# Fitting a helical minibinder to a salmonid condensin subunit

A shallow, oily protein surface poses a problem of fit: a binder must cover its nonpolar side chains closely enough to exclude water, while accommodating the charged groups around them. The site considered here belongs to a condensin complex subunit 1 C-terminal domain-containing protein from Salmoninae, and the binder was a 77-residue minibinder with two main helices. Every structure and outcome below came from a computer model, with no assay behind it.

Target sequence: MYACGAHDLGLNFINELIVRFCHCPKWVGRQAFAFICQAIVEEDCMPMDQFAQHLLPSLLSLSSDPVANVRVLVAKALRQSVMEKAYFKEPGSAYSDELEETVMALQADKDRDSHGISSDA

Starting binder: MEEEREERRRELEKAKKMIVKINKAIYRALAKAYESADGLSPEEKKEQAEHYIKALSGIQKEFPKTSERLEKLLKEQ

Modelled complex:
């Protein structure tokens, strides 16, 4: 009896992405995670239900990152790529409200801190 | 059952194709991230590139392991 399916093997690979980029101690690595998520969505690399389940929570966690450059890229990836997919626009989607709230919070943060962003290099 | 064996094989091939696509997207995304990072000195850009290469190296170690596991599962049928 096989204990691990193809879906689980794909998840191990995805978890390595999260560990090495999303949890990177350097902000340029965390920002790269947002670029990676954006590319995955734009290039239709995986079904959106799997993206929402396995990558989106990590992407959303970066919306509160201490580095503004990371937060700006998260907002950009959500607004320009993730929220443009039909899966996230469906009526009654649990994700549409959370995504919209996250983007609104990121926009408000940008308005308050528009000039203090790159003080930490 | 022959039908179940074929369905499992199709799922393994789908997972393999997904992983290949993601791997290619990572390369493109890192190139964009490198080009897009604002306010970095030349030394910081060098450190950024070294970090991306190191992270890619770690992922490339795991990519063959995942492919090997998928191929083993396909061959067991």
């Amino acid at each position: 009896m096989y204990a691990c399916g193809a879906h689980d093997l794909g998840l191990n690979f995805i978890n390595e992405l999260i560990v090495r980029f999303c949890h990177c101690p350097k902000w340029v690595g965390r920002q790269a995670f947002a670029f990676i998520c954006q590319a995955i969505v734009e290039e239709d690399c995986m079904p959106m239900d799997q993206f929402a389940q396995h990558l989106l929570p990590s992407l959303l966690s970066l919306s509160s990152d201490p580095v503004a450059n990371v937060r700006v890229l998260v907002a950009k990836a959500l607004r320009q790529s993730v929220m443009e997919k039909a899966y996230f626009k469906e009526p009654g989607s649990a994700y549409s409200d959370e995504l919209e709230e996250t983007v609104m919070a990121l926009q408000a943060d940008k308005d308050r801190d528009s000039h203090g962003i790159s003080s930490d290099a | 059952m022959e039908e179940e064996r074929e369905e499992r094989r199709r799922e393994l091939e789908k997972a393999k194709k997904m992983i290949v696509k993601i791997n290619k997207a990572i390369y493109r995304a890192l190139a964009k991230a490198y080009e897009s990072a604002d306010g970095l000195s030349p030394e910081e850009k060098k450190e950024q590139a070294e970090h991306y290469i190191k992270a890619l190296s770690g992922i490339q170690k795991e990519f063959p392991k995942t492919s090997e596991r998928l191929e083993k599962l396909l061959k067991e049928q």

At the outset, the binder's first helix ran from the target's Ala6 across Phe13 to Phe35, and its Arg28 formed a salt bridge with the target's Glu43. The second helix lay along the target's Val28, Phe21, Phe13 and Leu9. Each variant carried replacements in the best design so far and was judged against it.

## A15T+A37H

Predicted affinity rose with A15T+A37H. In the first helix, Thr15 touched the target's Ala6 just as alanine had. In the connecting loop, Ala37 had grazed the target's Gln31, whereas His37 found no consistent partner. These contacts did not explain the gain, and neither replacement was tested alone. Both were carried forward.

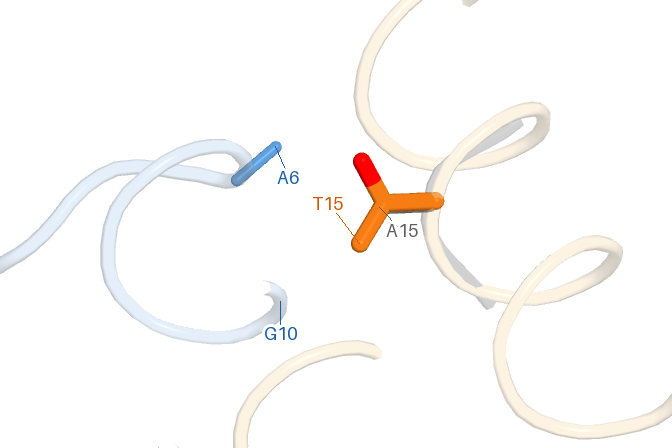
A15T near the target's Ala6 and Gly10, with the old side chain gray, the new one orange and target residues blue. These views use one predicted model apiece and draw its polar contacts as dashes; the discussion ignores those that don't recur across predictions.

## L40W

The L40W variant outperformed the best design so far in silico. Leu40, in the binder's loop, had touched the target's Trp27; tryptophan reached Val28 too. The binder's His37 now also met Trp27 and hydrogen-bonded to the target's Gln31, although its Tyr52 lost a hydrogen bond to the Val28 backbone. The broad indole ring probably covered this nonpolar patch more fully. Trp40 was kept.

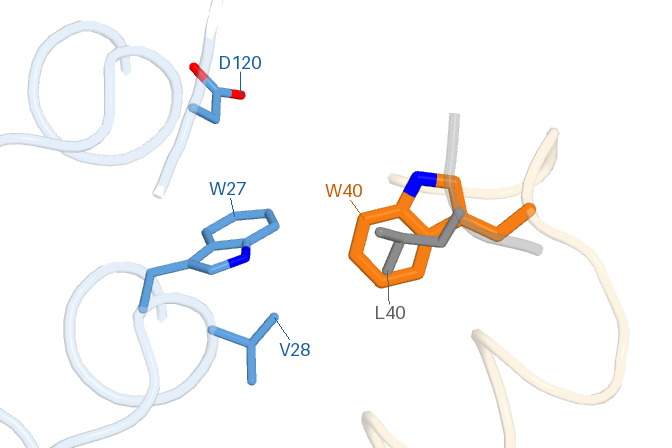
L40W with the target's Trp27, Val28 and Asp120.

## T66L

Predicted binding was reduced by T66L. Thr66, in the second helix, had rested against the target's Leu9, and leucine added contact with the target's Phe13. An extra nonpolar contact sounds attractive, but the longer side chain may have crowded an aromatic ring that other binder residues already surrounded.

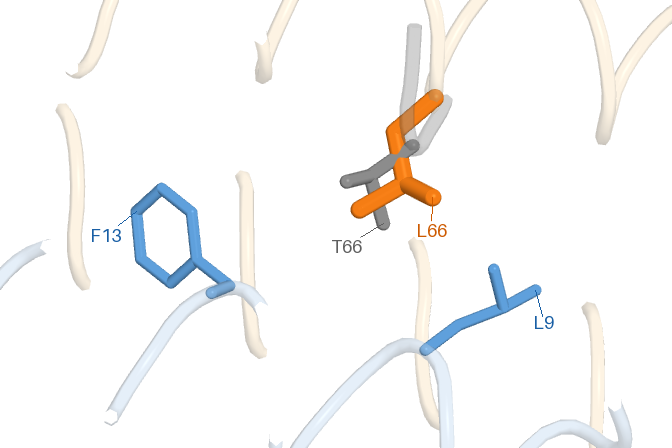
T66L with the target's Leu9 and Phe13.

## I59T+E76D

With I59T+E76D, predicted affinity fell sharply. Ile59, in the second helix, had covered the target's Phe13, Glu16 and Leu17; threonine only brushed the target's Arg20, and the binder sat differently. Binder position 76 had no persistent contact before or after. Putting a smaller, polar residue at the nonpolar center was the likelier cause, though the pairing left this unproven.

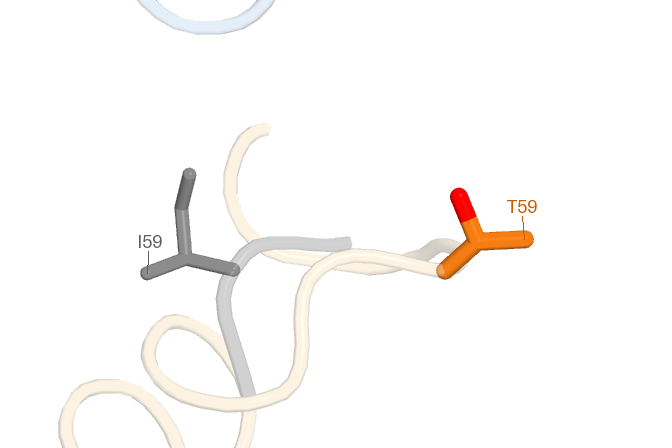
I59T, with the old binder laid onto the new pose and no target residue close enough to draw.

## A55V

By the model, the A55V variant was less likely to bind. Valine touched the same target residues as this second-helix alanine, Arg20 and Phe21, but the binder's nearby Ile59 lost the target's Glu16 and Leu17. The two added methyl groups perhaps wedged the helix away from its close fit.

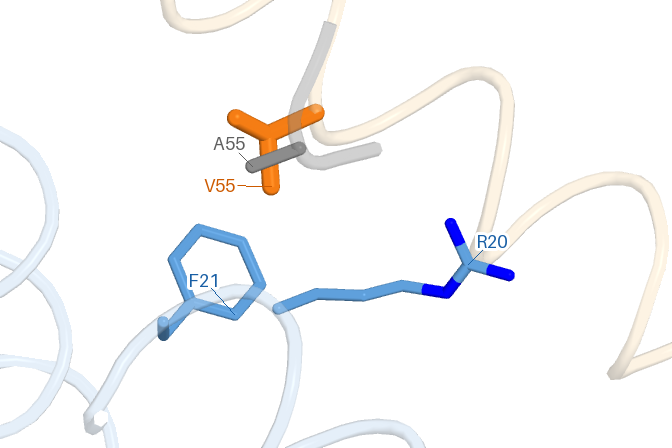
A55V with the target's Arg20 and Phe21.

## L12F

The L12F variant underperformed in silico. Leu12, early in the first helix, had sat against the target's Ala6, which phenylalanine scarcely reached. A flat, rigid ring apparently matched that small methyl group less well than branched leucine did.

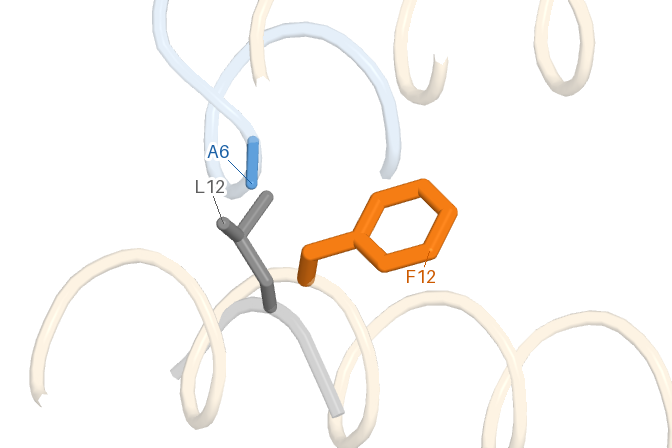
L12F with the target's Ala6.

## G58W

Predicted binding was greatly reduced by G58W. Gly58, in the second helix, had only skimmed the target's Glu16 and Arg20. Tryptophan pressed against both and against the target's Leu17, while the binder's Ile59 lost the target's Phe13 and Glu16. The ring seemed to gain its contacts by displacing a better-fitting neighbor.

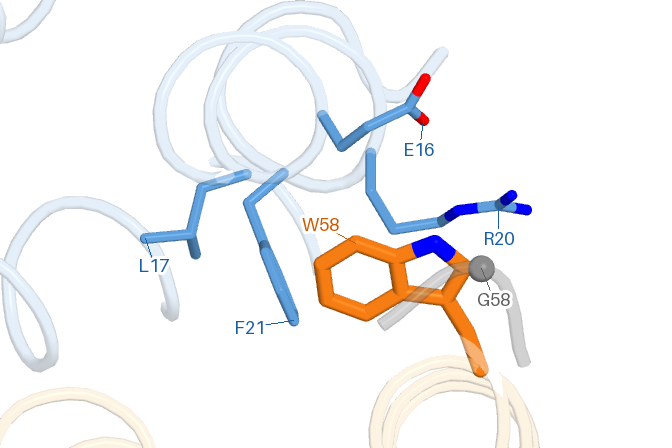
G58W with the target's Glu16, Leu17, Arg20 and Phe21.

## I19L

I19L lowered predicted affinity. Ile19, in the first helix, had contacted the target's Phe13; leucine retained this and added the target's Gly10. No contact was lost, so the explanation remained uncertain. The two residues are isomers, and moving the branch away from the backbone may have worsened the fit against the ring.

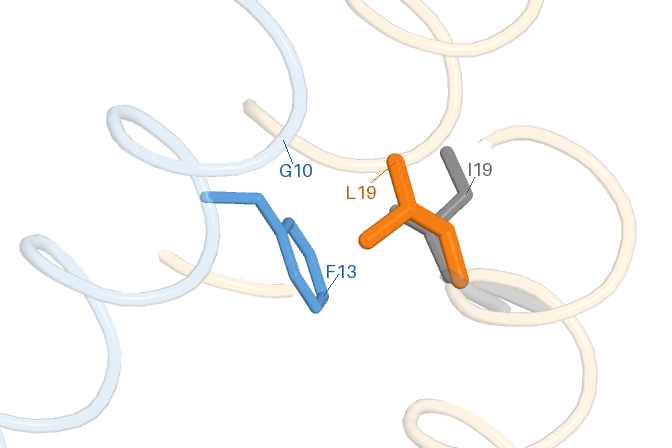
I19L with the target's Gly10 and Phe13.

## L73Y

The model made the L73Y variant much less likely to bind. Leu73, late in the second helix, had lightly touched the target's Gly5 and Leu9. Tyrosine held no lasting contact, and the pose shifted, with the binder's distant His51 losing the target's Val28. A bulky, rigid ring was probably hard to accommodate here.

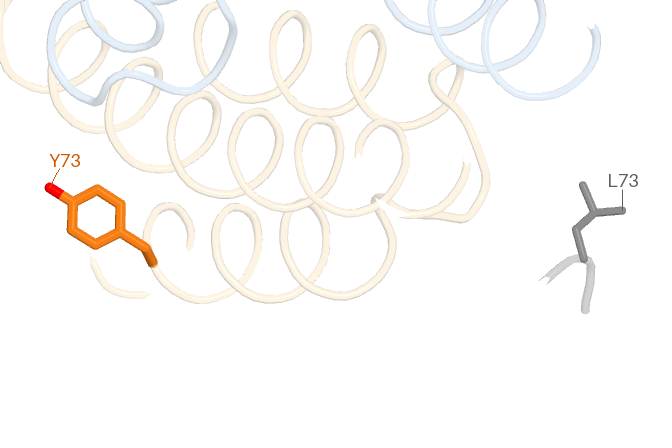
L73Y, with the old binder laid onto the new pose and no target residue near enough to show.

## L70A

Predicted affinity dropped steeply with L70A. Leu70, in the second helix, had covered the target's Leu9, whereas alanine met the target's Gly5 in an altered pose. The binder's Thr15 and Ile19 moved onto Leu9, and its His51 and Tyr52 lost side-chain packing with the target's Val28. Leucine's bulk had likely helped hold the whole helix in place.

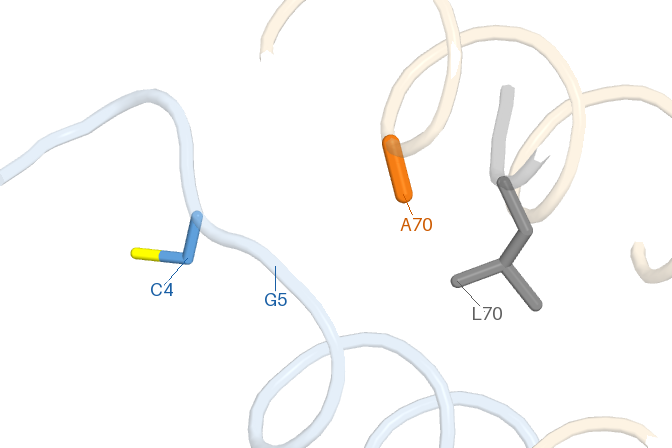
L70A with the target's Cys4 and Gly5, the old binder laid onto the new pose.

## A55Q

The A55Q variant underperformed the best design so far in silico. Glutamine kept alanine's contact with the target's Phe21 but lost the one with Arg20. Since nonpolar valine had also fared worse here, limited space was a more plausible explanation than polarity alone.

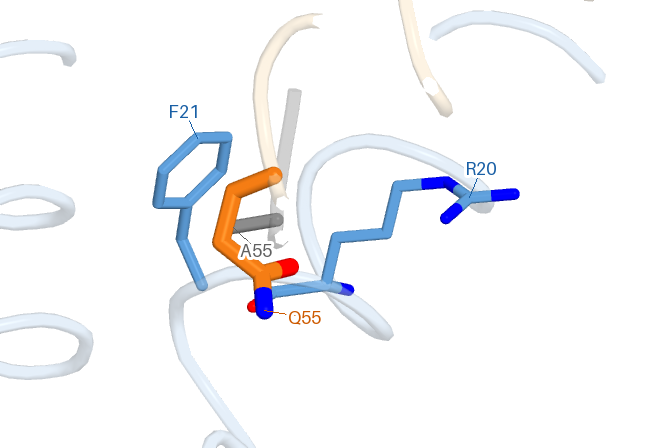
A55Q with the target's Arg20 and Phe21.

## I19V

Predicted binding was essentially unchanged by I19V. Valine touched the target's Phe13 as isoleucine had, and nothing else shifted. Both branch at the beta carbon, unlike leucine, suggesting that this shape mattered more than length. Ile19 stayed.

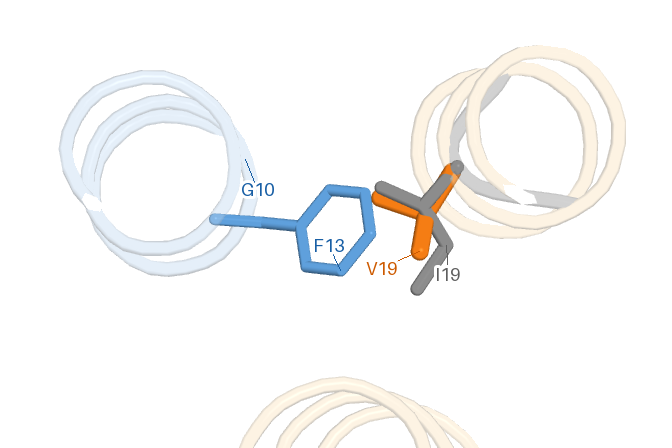
I19V with the target's Gly10 and Phe13.

## F63A

F63A caused a large fall in predicted affinity. Phe63, in the second helix, had lain against the target's Phe13. Alanine still touched it, but a methyl group buries far less surface than an aromatic ring. The replacement probably left a hollow at the interface and perhaps between the binder's own helices.

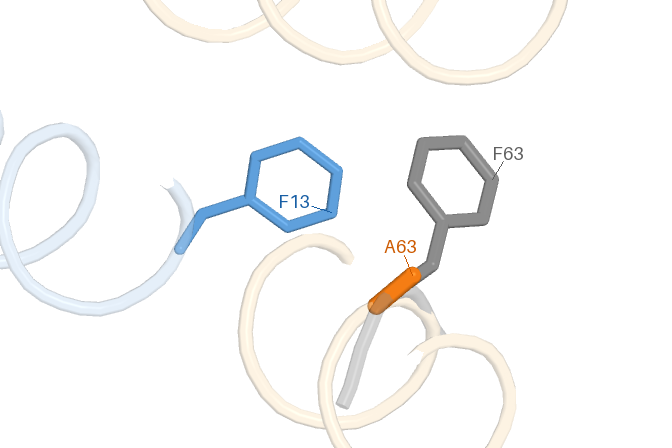
F63A with the target's Phe13.

## E11S

With E11S, predicted affinity held about level. Both side chains merely grazed the target's Ala6 from the first helix, so the charge apparently mattered little. The binder's Glu62 lost contact with the target's Phe13, as in many poorer variants, which argued against blaming that loss for their results. Glu11 was retained.

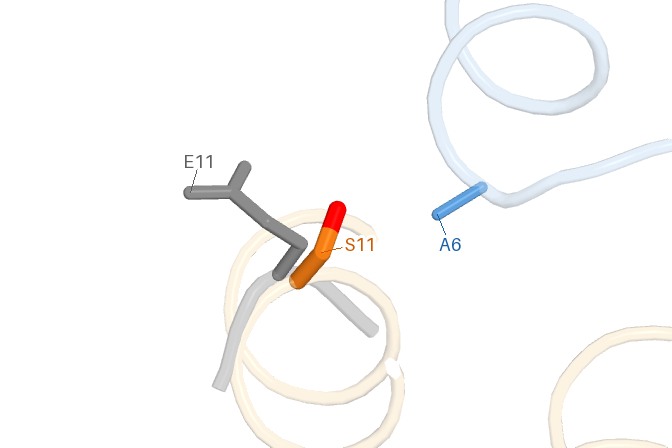
E11S with the target's Ala6.

## Q77M

The Q77M variant performed much like the best design so far in silico. Neither side chain at the binder's last position consistently engaged the target, so added hydrophobicity presumably had nothing to cover. The replacement was not kept.

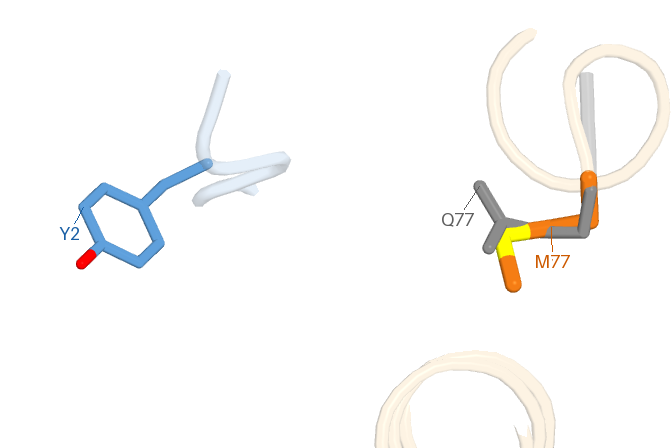
Q77M with the target's Tyr2.

## A29M

Binding became less likely with A29M, by the model. Ala29, in the first helix, had nestled against the target's Phe35 and Ile36, and methionine extended to the target's Ala39. However, the binder's Ala25 lost Ala39 and its Lys32 lost Phe35. The longer side chain seemed to prop apart surfaces that alanine had allowed to meet.

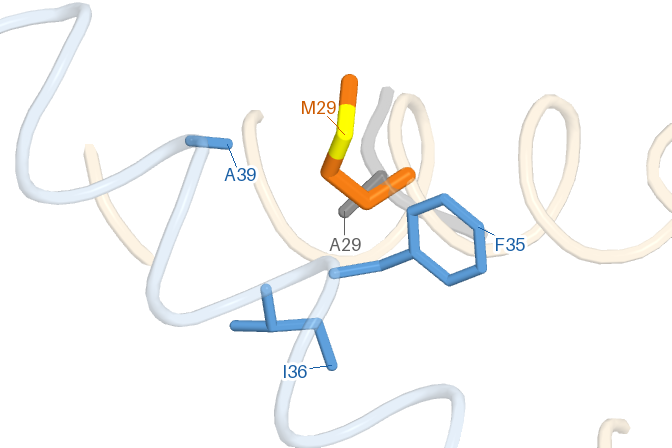
A29M with the target's Phe35, Ile36 and Ala39.

## L73M

L73M left predicted binding about the same. Methionine traded leucine's light touches on the target's Gly5 and Leu9 for firmer contact with Gly5. Its flexible chain could presumably adapt where tyrosine's ring could not. Leu73 remained.

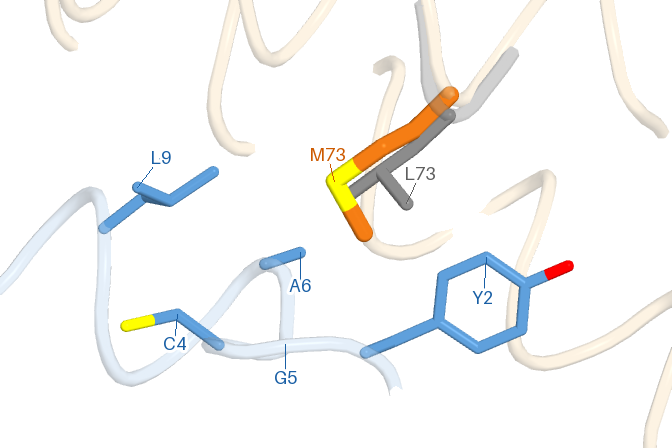
L73M with the target's Tyr2, Cys4, Gly5, Ala6 and Leu9.

## L30W

The L30W variant underperformed badly in silico. Leu30, in the first helix, had met the target's Phe21; tryptophan formed no dependable contact, and the binder's His37 lost the target's Trp27. A new salt bridge from the binder's Lys32 to the target's Glu42 did not compensate. The indole was probably too large for leucine's space.

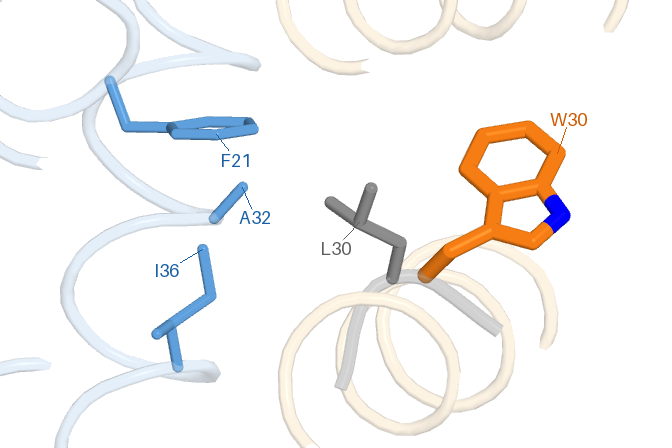
L30W with the target's Phe21, Ala32 and Ile36.

## G58A

Predicted affinity fell with G58A. Alanine made fuller contact with the target's Arg20 than glycine had, while the binder's Ala55 lost that contact. Alanine usually stabilizes a helix better than glycine, yet even a methyl group seemed to intrude here, consistent with the larger penalty for tryptophan.

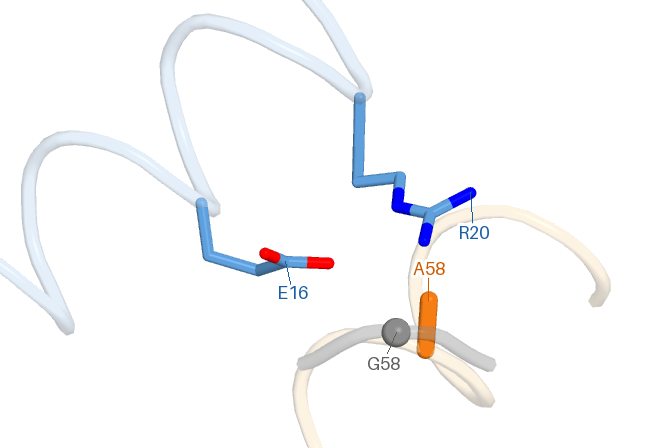
G58A with the target's Glu16 and Arg20.

## The resulting design

The best design overall carried A15T+A37H+L40W. Its predicted binding was much improved over the start, and its interface was modelled with confidence.

Final binder: MEEEREERRRELEKTKKMIVKINKAIYRALAKAYESHDGWSPEEKKEQAEHYIKALSGIQKEFPKTSERLEKLLKEQ

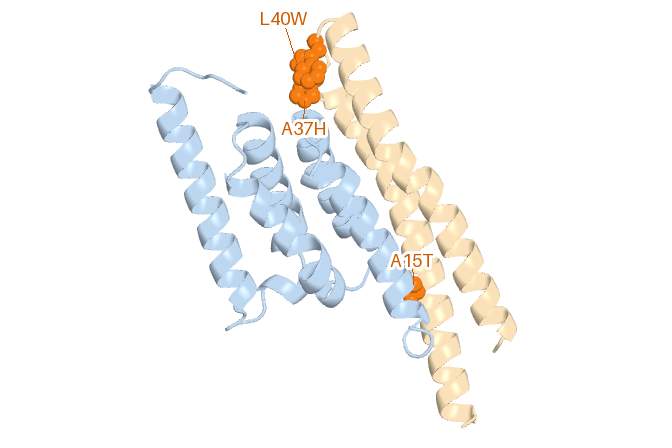
The whole final complex, with the target pale blue, the binder pale orange and side chains that differ from the start as orange spheres.

## What this target wants from a binder

The predictions favored a closely fitted nonpolar core. Around the target's Phe13, that meant an aromatic ring at binder position 63, isoleucine or valine at 19, and probably isoleucine at 59. Leucine suited binder positions 12, 30 and 70, facing the target's Ala6, Phe21 and Leu9 respectively. In the binder's loop, the model favored tryptophan at 40 over the target's Trp27 and Val28. Thr15 and His37 were supported only as a pair, and the Arg28 salt bridge to the target's Glu43 persisted untested.

Where the helices approached the target closely, the predictions preferred small binder residues: alanine at 29 and 55, glycine at 58 and threonine at 66. Binder positions 11 and 77 tolerated the replacements tried, and 73 accepted a flexible methionine. The changes to avoid, by the model, were trimming the large nonpolar anchors, putting aromatic rings at 12, 30, 58 or 73, and enlarging a snugly placed residue merely to gain another contact.